Researcher: The target is the ribonuclease P protein component: MLPRDRRVRTPAEFRHLGRTGTRAGRRTVVVSVATDPDQTRSTSPSAPRPRAGFVVSKAVGNAVTRNRVKRRLRAVVAEQMRLPPLRDLPVLVQVRALPAAAEADYALLRRETVGALGKALKPHLPAASEHA

The starting antibody Fv is: VH: QVQLVQSGAEVKKPGASVKVSCKASGYTFTSYAVNWVRQAPRQGLEWMGMISPYDGTTRYAQKFKDRVTMTRDTSTSTVYMELSSLRSEDTAVYYCARSLSRYLRGALLYWGQGTLVTVSS VL: DIVMTQTPLSLSVTPGQPASISCRSSESLYEEAILSSIYWYLHKPGQPPQLLIYLASFKASGVPDRFSGSGSGTDFTLKISRVEAEDVGVYYCMQNYNDVPTFGGGTKVEIK

Folding the sequences together gives this model.
Amino acid sequence: MLPRDRRVRTPAEFRHLGRTGTRAGRRTVVVSVATDPDQTRSTSPSAPRPRAGFVVSKAVGNAVTRNRVKRRLRAVVAEQMRLPPLRDLPVLVQVRALPAAAEADYALLRRETVGALGKALKPHLPAASEHA
Amino acid sequence: QVQLVQSGAEVKKPGASVKVSCKASGYTFTSYAVNWVRQAPRQGLEWMGMISPYDGTTRYAQKFKDRVTMTRDTSTSTVYMELSSLRSEDTAVYYCARSLSRYLRGALLYWGQGTLVTVSS
Amino acid sequence: DIVMTQTPLSLSVTPGQPASISCRSSESLYEEAILSSIYWYLHKPGQPPQLLIYLASFKASGVPDRFSGSGSGTDFTLKISRVEAEDVGVYYCMQNYNDVPTFGGGTKVEIK
């Protein structure tokens, strides 16, 4: 499970993701990634850490189904957030479940979420490269 | 332009200590981790540890953690690596290296010229 | 520590021919499609090591297009499409998944 400080929590943060995020879709999910402005402007001594939010609407199913899908998506993203390079990037991540997520087994859901995350993350990889 | 300039070669006896300096220029010193990597004769590259010059936080490879100390001086933009209780196996070229970005601290883009440390009886 | 095993230990290549260097980790570092914390370095005689590839497949600035990296999970590859004389040296892979970087043993590339 994601700790509280690793979650996207506010409507403003979700709107920021919507306005400025890069996104990638799969059959079961849409993943959006944006730079976290609070972490990129900060001179804080803390290492930057990603934060994630999850959107599972009623179009996915009843409450039991929605909770199961959300729990699975949290597990997939939490795994990736513990590993470099995502662990060390100052990004906000949103995972939106699509209706097909209700019927997907865990392996498919994981594969598509990881694939979409990788594609959405690429524009946020290191900006400090210099020309030779 | 980014430069890392290391102190000169040293010859030491077993049991002594060595302190190698790495002076940084051409960038905001406190924003990027500095790593230390060595290469013994006929051997591969070996990571020793890193220091964040922002707050002086260090991380050491388990092999060296009891004998290595990394420090920095922000007023001179210099990092130091001190290795104590030297053995003949510590004969190596020692490199400092700066990360590619604040976020990919293990991606070692800029390297110092290397410092040969010879430990002989 | 994660052990990185490189093969071959040495490689003698006719100029203009391709070369391929393998690096295998003792633990799975990612499944497919996610970014792998794998780096490739070239250590030329008389010079410090040089970063070639980061995150398994991204070329560092100034690295020629003949270099490419790929792989996922436990298996990673550096390819040189046409080896040139300036490519001589020892190539190292490195992982940084567990915040304790470890290098492979190196692959010496030379021209025959």

Modeller: All structures and binding effects here are computed, and none has been tested experimentally.

Researcher: Numbering sequentially along each chain, what does VL Ile34Thr + Tyr97Met do in the first round?

Modeller: The starting design has no reliable pose, so neither old residue has assignable contacts. Predicted affinity falls. The variant is just as uncertainly placed, and the start remains the parent, our best design so far.

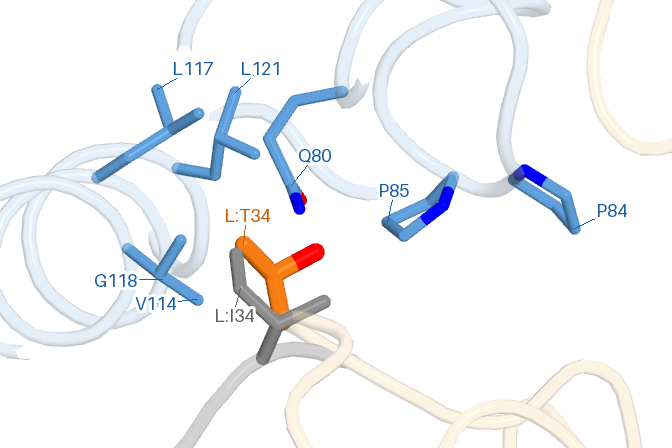
VL Ile34Thr near target Gln80, Pro85 and Leu117, with the old side chain gray, the new one orange and target residues blue. Throughout, dashed lines are the polar contacts of just the one model drawn; some don't hold up in repeat predictions, and the text doesn't count them.

Researcher: And VH Arg102Glu + VL Ile34Met?

Modeller: The old contacts are again unknown. The calculation disfavors this pair, which reverses a CDR-H3 charge, and no dependable pose emerges to explain why.

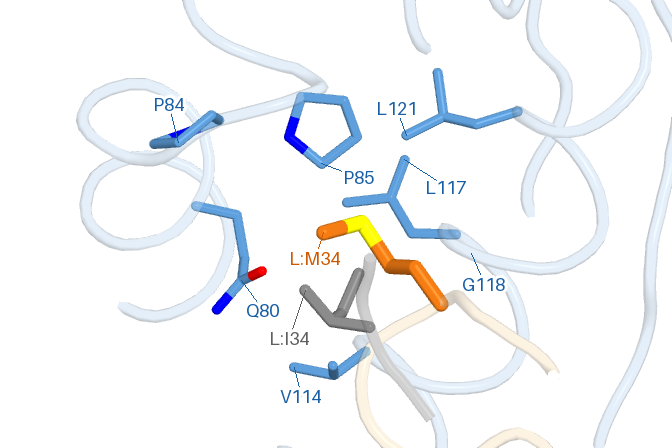
VL Ile34Met near target Gln80, Val114 and Leu117.

Researcher: What about VL Tyr30Asp + Ile34Phe + Ser37Gln?

Modeller: All three lie in CDR-L1, with no known partners. The predicted effect is negative, and the binding geometry stays unresolved.

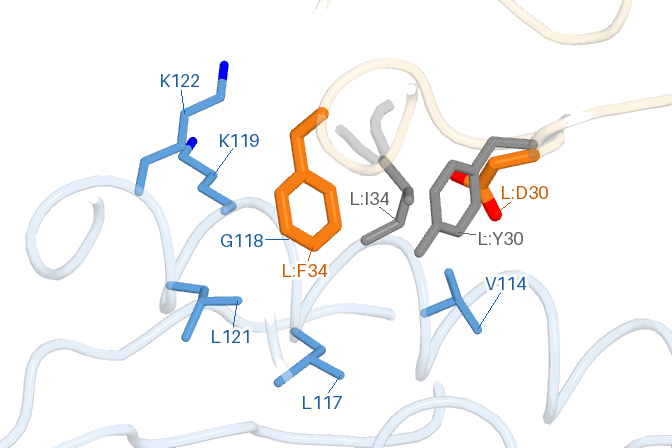
VL Tyr30Asp + Ile34Phe near target Val114 and Leu121, with the parent overlaid on the new pose.

Researcher: Next is VH Tyr54Ile + Tyr103Asp with VL Tyr97Asp + Asp99Phe.

Modeller: These span CDR-H2, CDR-H3 and CDR-L3, none reliably placed against the target. The set is predicted to be damaging, again without trustworthy contacts to interpret.

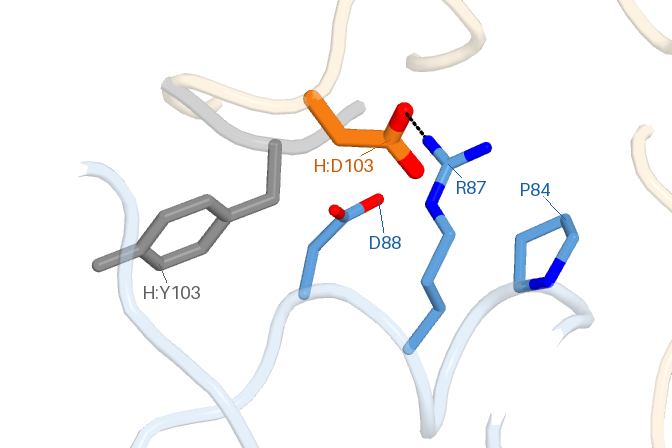
VH Tyr103Asp near target Pro84, Arg87 and Asp88, with the parent overlaid on the new pose.

Researcher: How does VL Leu35Tyr + Ser37Thr + Ala60Phe fare?

Modeller: The first two sit in CDR-L1 and the third in CDR-L2, all without known contacts. Predicted affinity rises sharply, making this the parent, and a credible pose appears. VL Tyr35 lies against target Pro85 and Leu125 and hydrogen-bonds to the Gly118 backbone. VL Thr37 meets target Pro84, while VL Phe60 has no consistent partner. Tyrosine plausibly anchors the loop, its ring covering nonpolar surface and its hydroxyl offering a hydrogen bond, but no substitution is isolated.

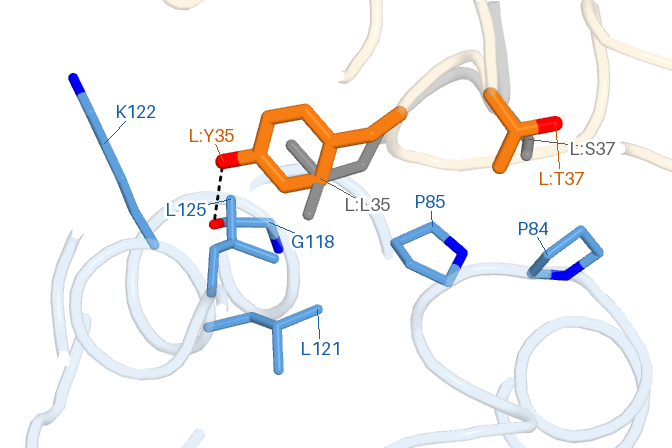
VL Leu35Tyr + Ser37Thr near target Pro84, Pro85, Gly118 and Leu125.

Researcher: And VL Ile34Val + Phe58Leu?

Modeller: VL Ile34 contacts target Gln80, Val114, Leu117 and Gly118, and VL Phe58 rests on target Lys122 and Leu125. The pair is predicted to be tolerated, without gain, so the parent stays. VL Val34 keeps a backbone hydrogen bond to target Gln80 and contacts with Val114 and Gly118, while VL Leu58 only grazes its partners. Some bulk here seems dispensable.

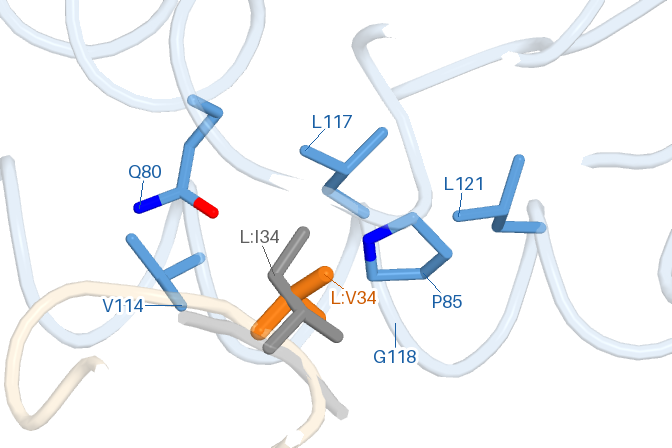
VL Ile34Val near target Gln80, Val114 and Gly118.

Researcher: What of VL Glu32Phe + Tyr54Phe + Leu55Val + Phe58Val?

Modeller: VL Glu32 sits near the like-charged target Glu79, and VL framework residue Tyr54 brushes target Ala127 and Ala128. VL Leu55 covers target Pro85 and Leu125, and VL Phe58 covers target Lys122 and Leu125. Predicted affinity falls steeply. The pose shifts, and although VL Phe54 gains target Leu125 and Pro126, both valines lose contact area. Shortening two hydrophobic side chains together may undermine this patch.

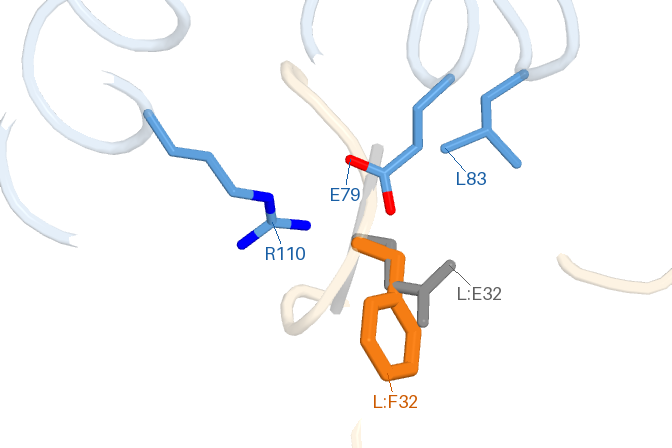
VL Glu32Phe near target Glu79, Leu83 and Arg110.

Researcher: Then VH Tyr103Met with VL Leu55Met + Tyr97Trp?

Modeller: VH Tyr103 lies on target Pro48 and Pro90, VL Leu55 on target Pro85 and Leu125, and VL Tyr97 on target Leu83 and Pro84. The calculation strongly disfavors the set, and no reliable pose survives. The replacements are all hydrophobic, so shape probably matters against these prolines.

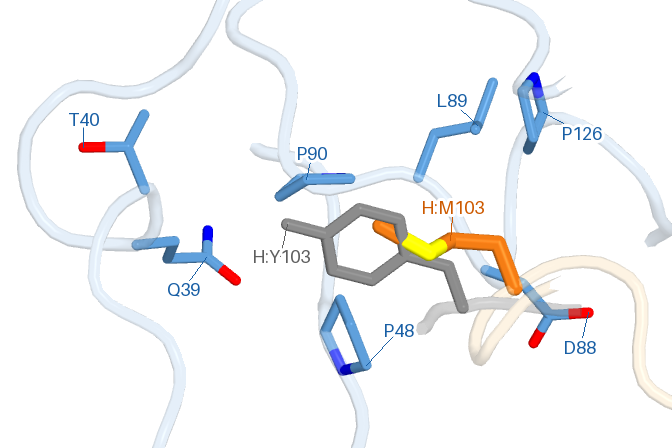
VH Tyr103Met near target Pro48, Pro90 and Pro126.

Researcher: What happens with VH Arg102Leu + VL Glu32Thr?

Modeller: VH Arg102 hydrogen-bonds to the backbone of target Thr40, and the VL Glu32 backbone to target Gln80. The predicted effect is strongly negative. VL Thr32 keeps its bond, whereas VH Leu102 leans on target Pro48 instead. Losing arginine's hydrogen-bond donors may be the cost, though threonine could share the blame.

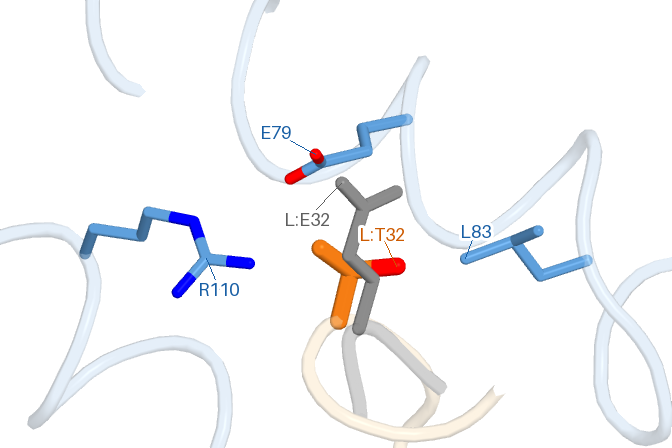
VL Glu32Thr near target Glu79, Leu83 and Arg110.

Researcher: And VH Ser99Pro + VL Ile34Val?

Modeller: VH Ser99 has no lasting contact, while VL Ile34 touches target Gln80, Val114, Leu117 and Gly118. The pair is predicted to be advantageous and is carried forward. VL Val34 now meets target Pro85, Val114 and Leu117, and VH Arg105 gains a salt bridge to target Asp88. VH Pro99 stays off the target but may stiffen CDR-H3 in a useful shape.

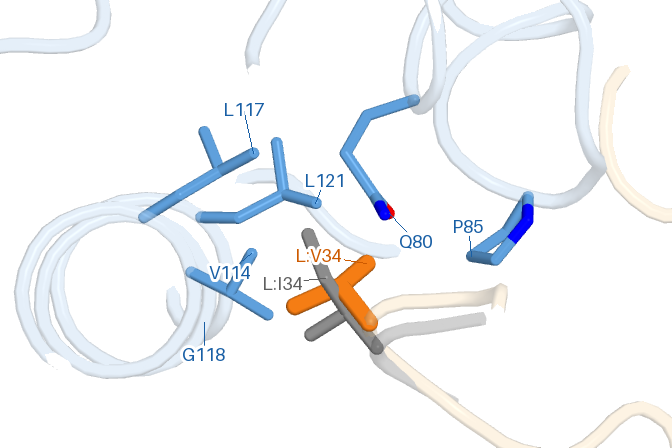
VL Ile34Val near target Pro85, Val114 and Leu117.

Researcher: How about VL Glu32Met + Val34Met?

Modeller: Both old residues bond to target Gln80 through their backbones, and the valine has the packing just described. Predicted affinity is about unchanged, so the parent stands. Both bonds persist, VL Met32 reaches target Arg110, and VL Met34 touches target Gln80, Leu86, Leu117 and Gly118. A lost salt bridge between VL Asp99 and target Arg87 may offset the added packing.

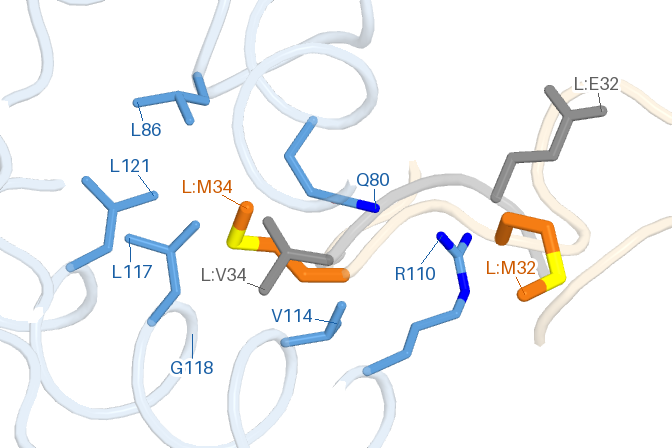
VL Glu32Met + Val34Met near target Gln80, Leu86 and Arg110.

Researcher: Next comes VH Leu109Ala with VL Tyr30Gly + Ala33Val + Phe58Leu.

Modeller: The first two have no regular partners. VL Ala33 touches target Leu83, and VL Phe58 touches target Lys122 and Leu125. The calculation favors this set, which becomes the parent. VL Val33 stays on target Leu83, VL Leu58 makes only glancing contact, and VL Glu32 gains a salt bridge to target Arg110. Valine may cover the leucine better, or glycine may let CDR-L1 settle, but the contributions cannot be separated.

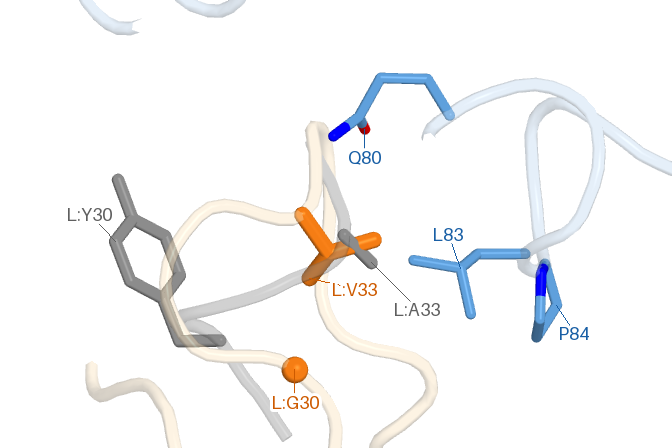
VL Tyr30Gly + Ala33Val near target Gln80, Leu83 and Pro84.

Researcher: What does VH Tyr32Lys + VL Leu58Met do?

Modeller: VH Tyr32, in CDR-H1, has no stable contact, and VL Leu58 scarcely reaches target Lys122 and Leu125. Predicted affinity rises slightly, and both substitutions are kept. VL Met58 settles against those two residues, perhaps through its longer, flexible side chain. VH Lys32 finds no consistent partner, though an indirect contribution is possible.

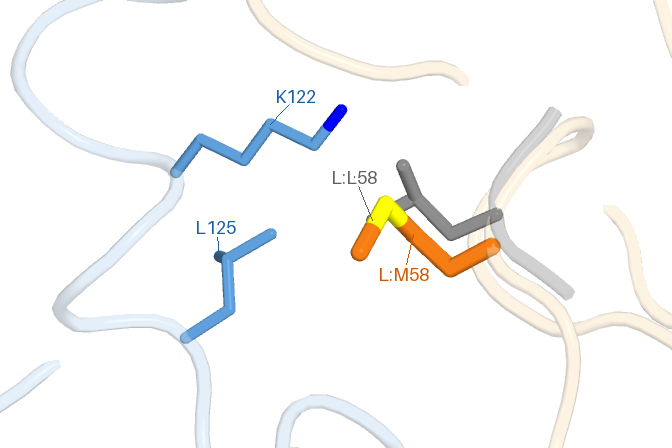
VL Leu58Met near target Lys122 and Leu125.

Researcher: And VH Tyr54Ser + Arg105Ser with VL Glu32Ile + Tyr97Phe?

Modeller: VH Tyr54 touches target Pro45, and VH Arg105 pairs with target Asp88 close to Arg87. VL Glu32 pairs with target Arg110 and Arg111, and VL Tyr97 covers target Leu83 and Pro84. The predicted effect is neutral, leaving the parent in place. Both serines lose contact, VL Ile32 lies against target Arg110 and Val114, and VL Phe97 preserves the ring's contacts. New packing and relief of arginine repulsion may balance the lost salt bridges.

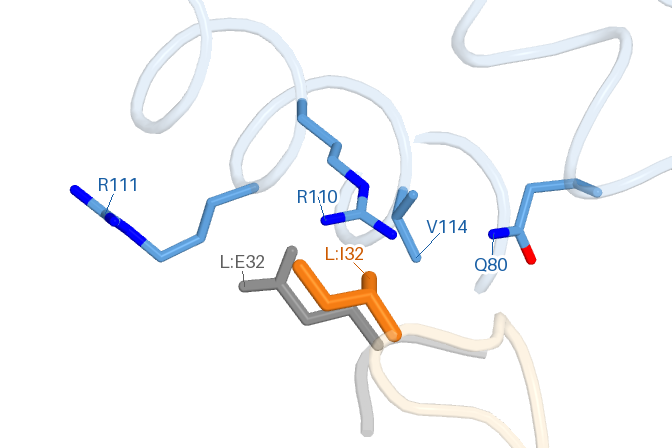
VL Glu32Ile near target Arg110, Arg111 and Val114.

Researcher: What about VH Arg105Ser with VL Glu32Lys + Tyr97Phe?

Modeller: The same salt bridges and ring contacts are at stake. Predicted affinity holds roughly level, and the parent is retained. VH Ser105 disengages, VL Phe97 keeps its partners, and VL Lys32 still touches target Arg110 and bonds to Gln80. Tolerance of a charge reversal suggests that this backbone bond matters more than the side chain's charge.

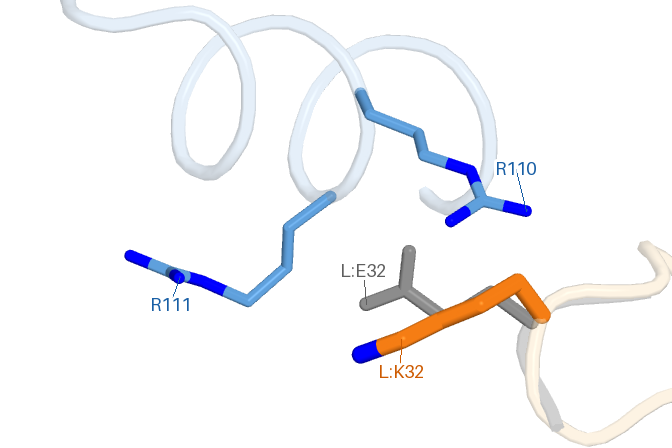
VL Glu32Lys near target Arg110 and Arg111.

Researcher: Then VH Tyr54Trp with VL Thr37Trp + Tyr54Phe + Met58Trp?

Modeller: VH Tyr54 meets target Pro45, and VL Thr37 meets target Pro84. VL Tyr54 skims target Pro126 and Ala127, and VL Met58 covers target Lys122 and Leu125. The set is predicted to be severely damaging, and the pose becomes uncertain. Three tryptophans may overcrowd the interface, but no contacts confirm that.

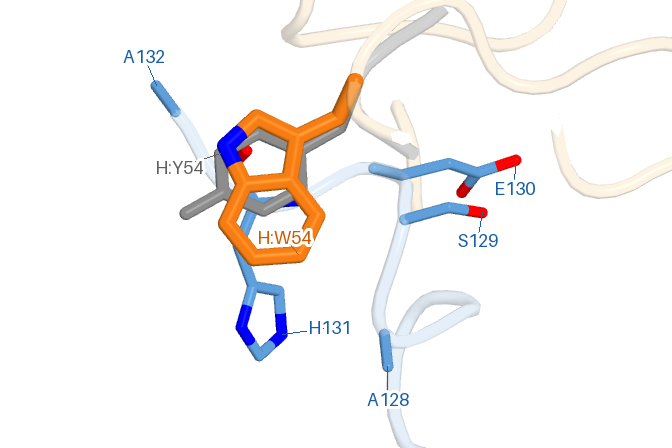
VH Tyr54Trp near target Ala128 through Ala132, with the parent overlaid on the new pose.

Researcher: How does VH Arg102Ile with VL Val33Phe + Val34Gln + Leu55Phe fare?

Modeller: VH Arg102 bonds to the backbones of target Ser42 and Ser44. The VL trio covers target Leu83, Pro85, Leu117, Gly118 and Leu125. Predicted affinity falls sharply, with no dependable pose. Lost hydrogen bonds, oversized rings or a polar glutamine on nonpolar surface could each contribute.

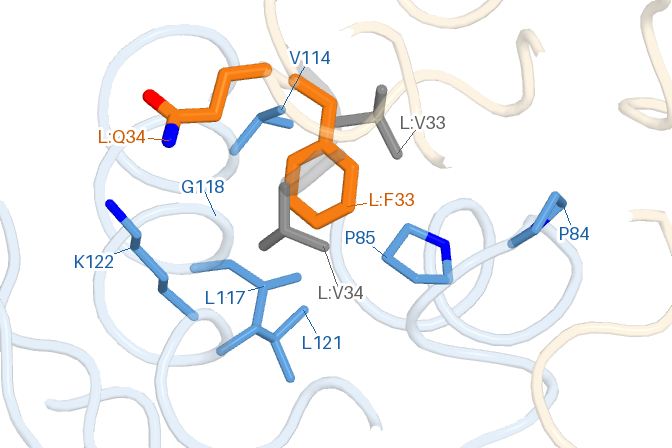
VL Val33Phe + Val34Gln near target Pro85 and Leu117, with the parent overlaid on the new pose.

Researcher: And VH Leu104Ser + Arg105Tyr with VL Lys59Ser + Asp99Glu?

Modeller: VH Leu104 touches target Pro126, VH Arg105 pairs with target Asp88, and VL Asp99 with target Arg87. VL Lys59 has no regular partner. The calculation heavily disfavors the set. VL Glu99 keeps its bridge and VH Tyr105 meets target Pro85, Asp88, Leu89 and Pro126, but VH Ser104 only brushes target Asp88. The pose shifts and VH Arg102 loses its backbone partners, so the new packing probably comes at the expense of the wider fit.

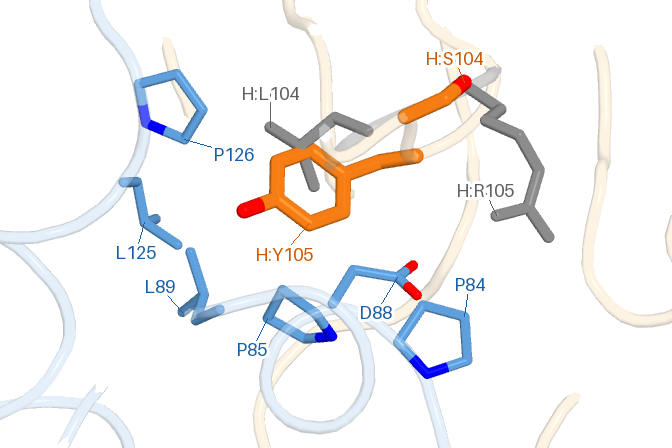
VH Leu104Ser + Arg105Tyr near target Asp88 and Pro126, with the parent overlaid on the new pose.

Researcher: Which design is best overall?

Modeller: It carries VH Tyr32Lys + Ser99Pro + Leu109Ala and VL Tyr30Gly + Ala33Val + Ile34Val + Leu35Tyr + Ser37Thr + Phe58Met + Ala60Phe. Its interface is confidently modelled, with predicted affinity far above the start.

Its sequence is: VH: QVQLVQSGAEVKKPGASVKVSCKASGYTFTSKAVNWVRQAPRQGLEWMGMISPYDGTTRYAQKFKDRVTMTRDTSTSTVYMELSSLRSEDTAVYYCARPLSRYLRGALAYWGQGTLVTVSS VL: DIVMTQTPLSLSVTPGQPASISCRSSESLGEEVVYSTIYWYLHKPGQPPQLLIYLASMKFSGVPDRFSGSGSGTDFTLKISRVEAEDVGVYYCMQNYNDVPTFGGGTKVEIK

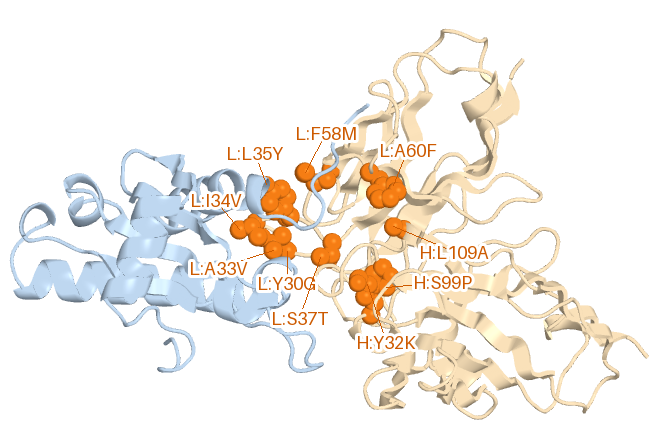
The final complex, with the target pale blue, the binder pale orange and the changed side chains as orange spheres.

Researcher: What does this target want from a binder?

Modeller: The predictions favor fitted nonpolar cover for target Leu83 to Pro85 and Leu117 to Leu125. In VL, that means tyrosine at 35, also bonding to the target backbone, compact residues at 33, 34 and 37, leucine at 55, perhaps methionine at 58, and tyrosine or phenylalanine at 97. In VH, they favor Arg102 donating hydrogen bonds to a target loop, with Tyr103 and Leu104 against target prolines. The salt bridges at VL 32 and VH 105 appear replaceable.

They disfavor replacing VH Arg102, VH Tyr103 or VL Leu55, and adding several large rings at once, although each warning rests on combined substitutions.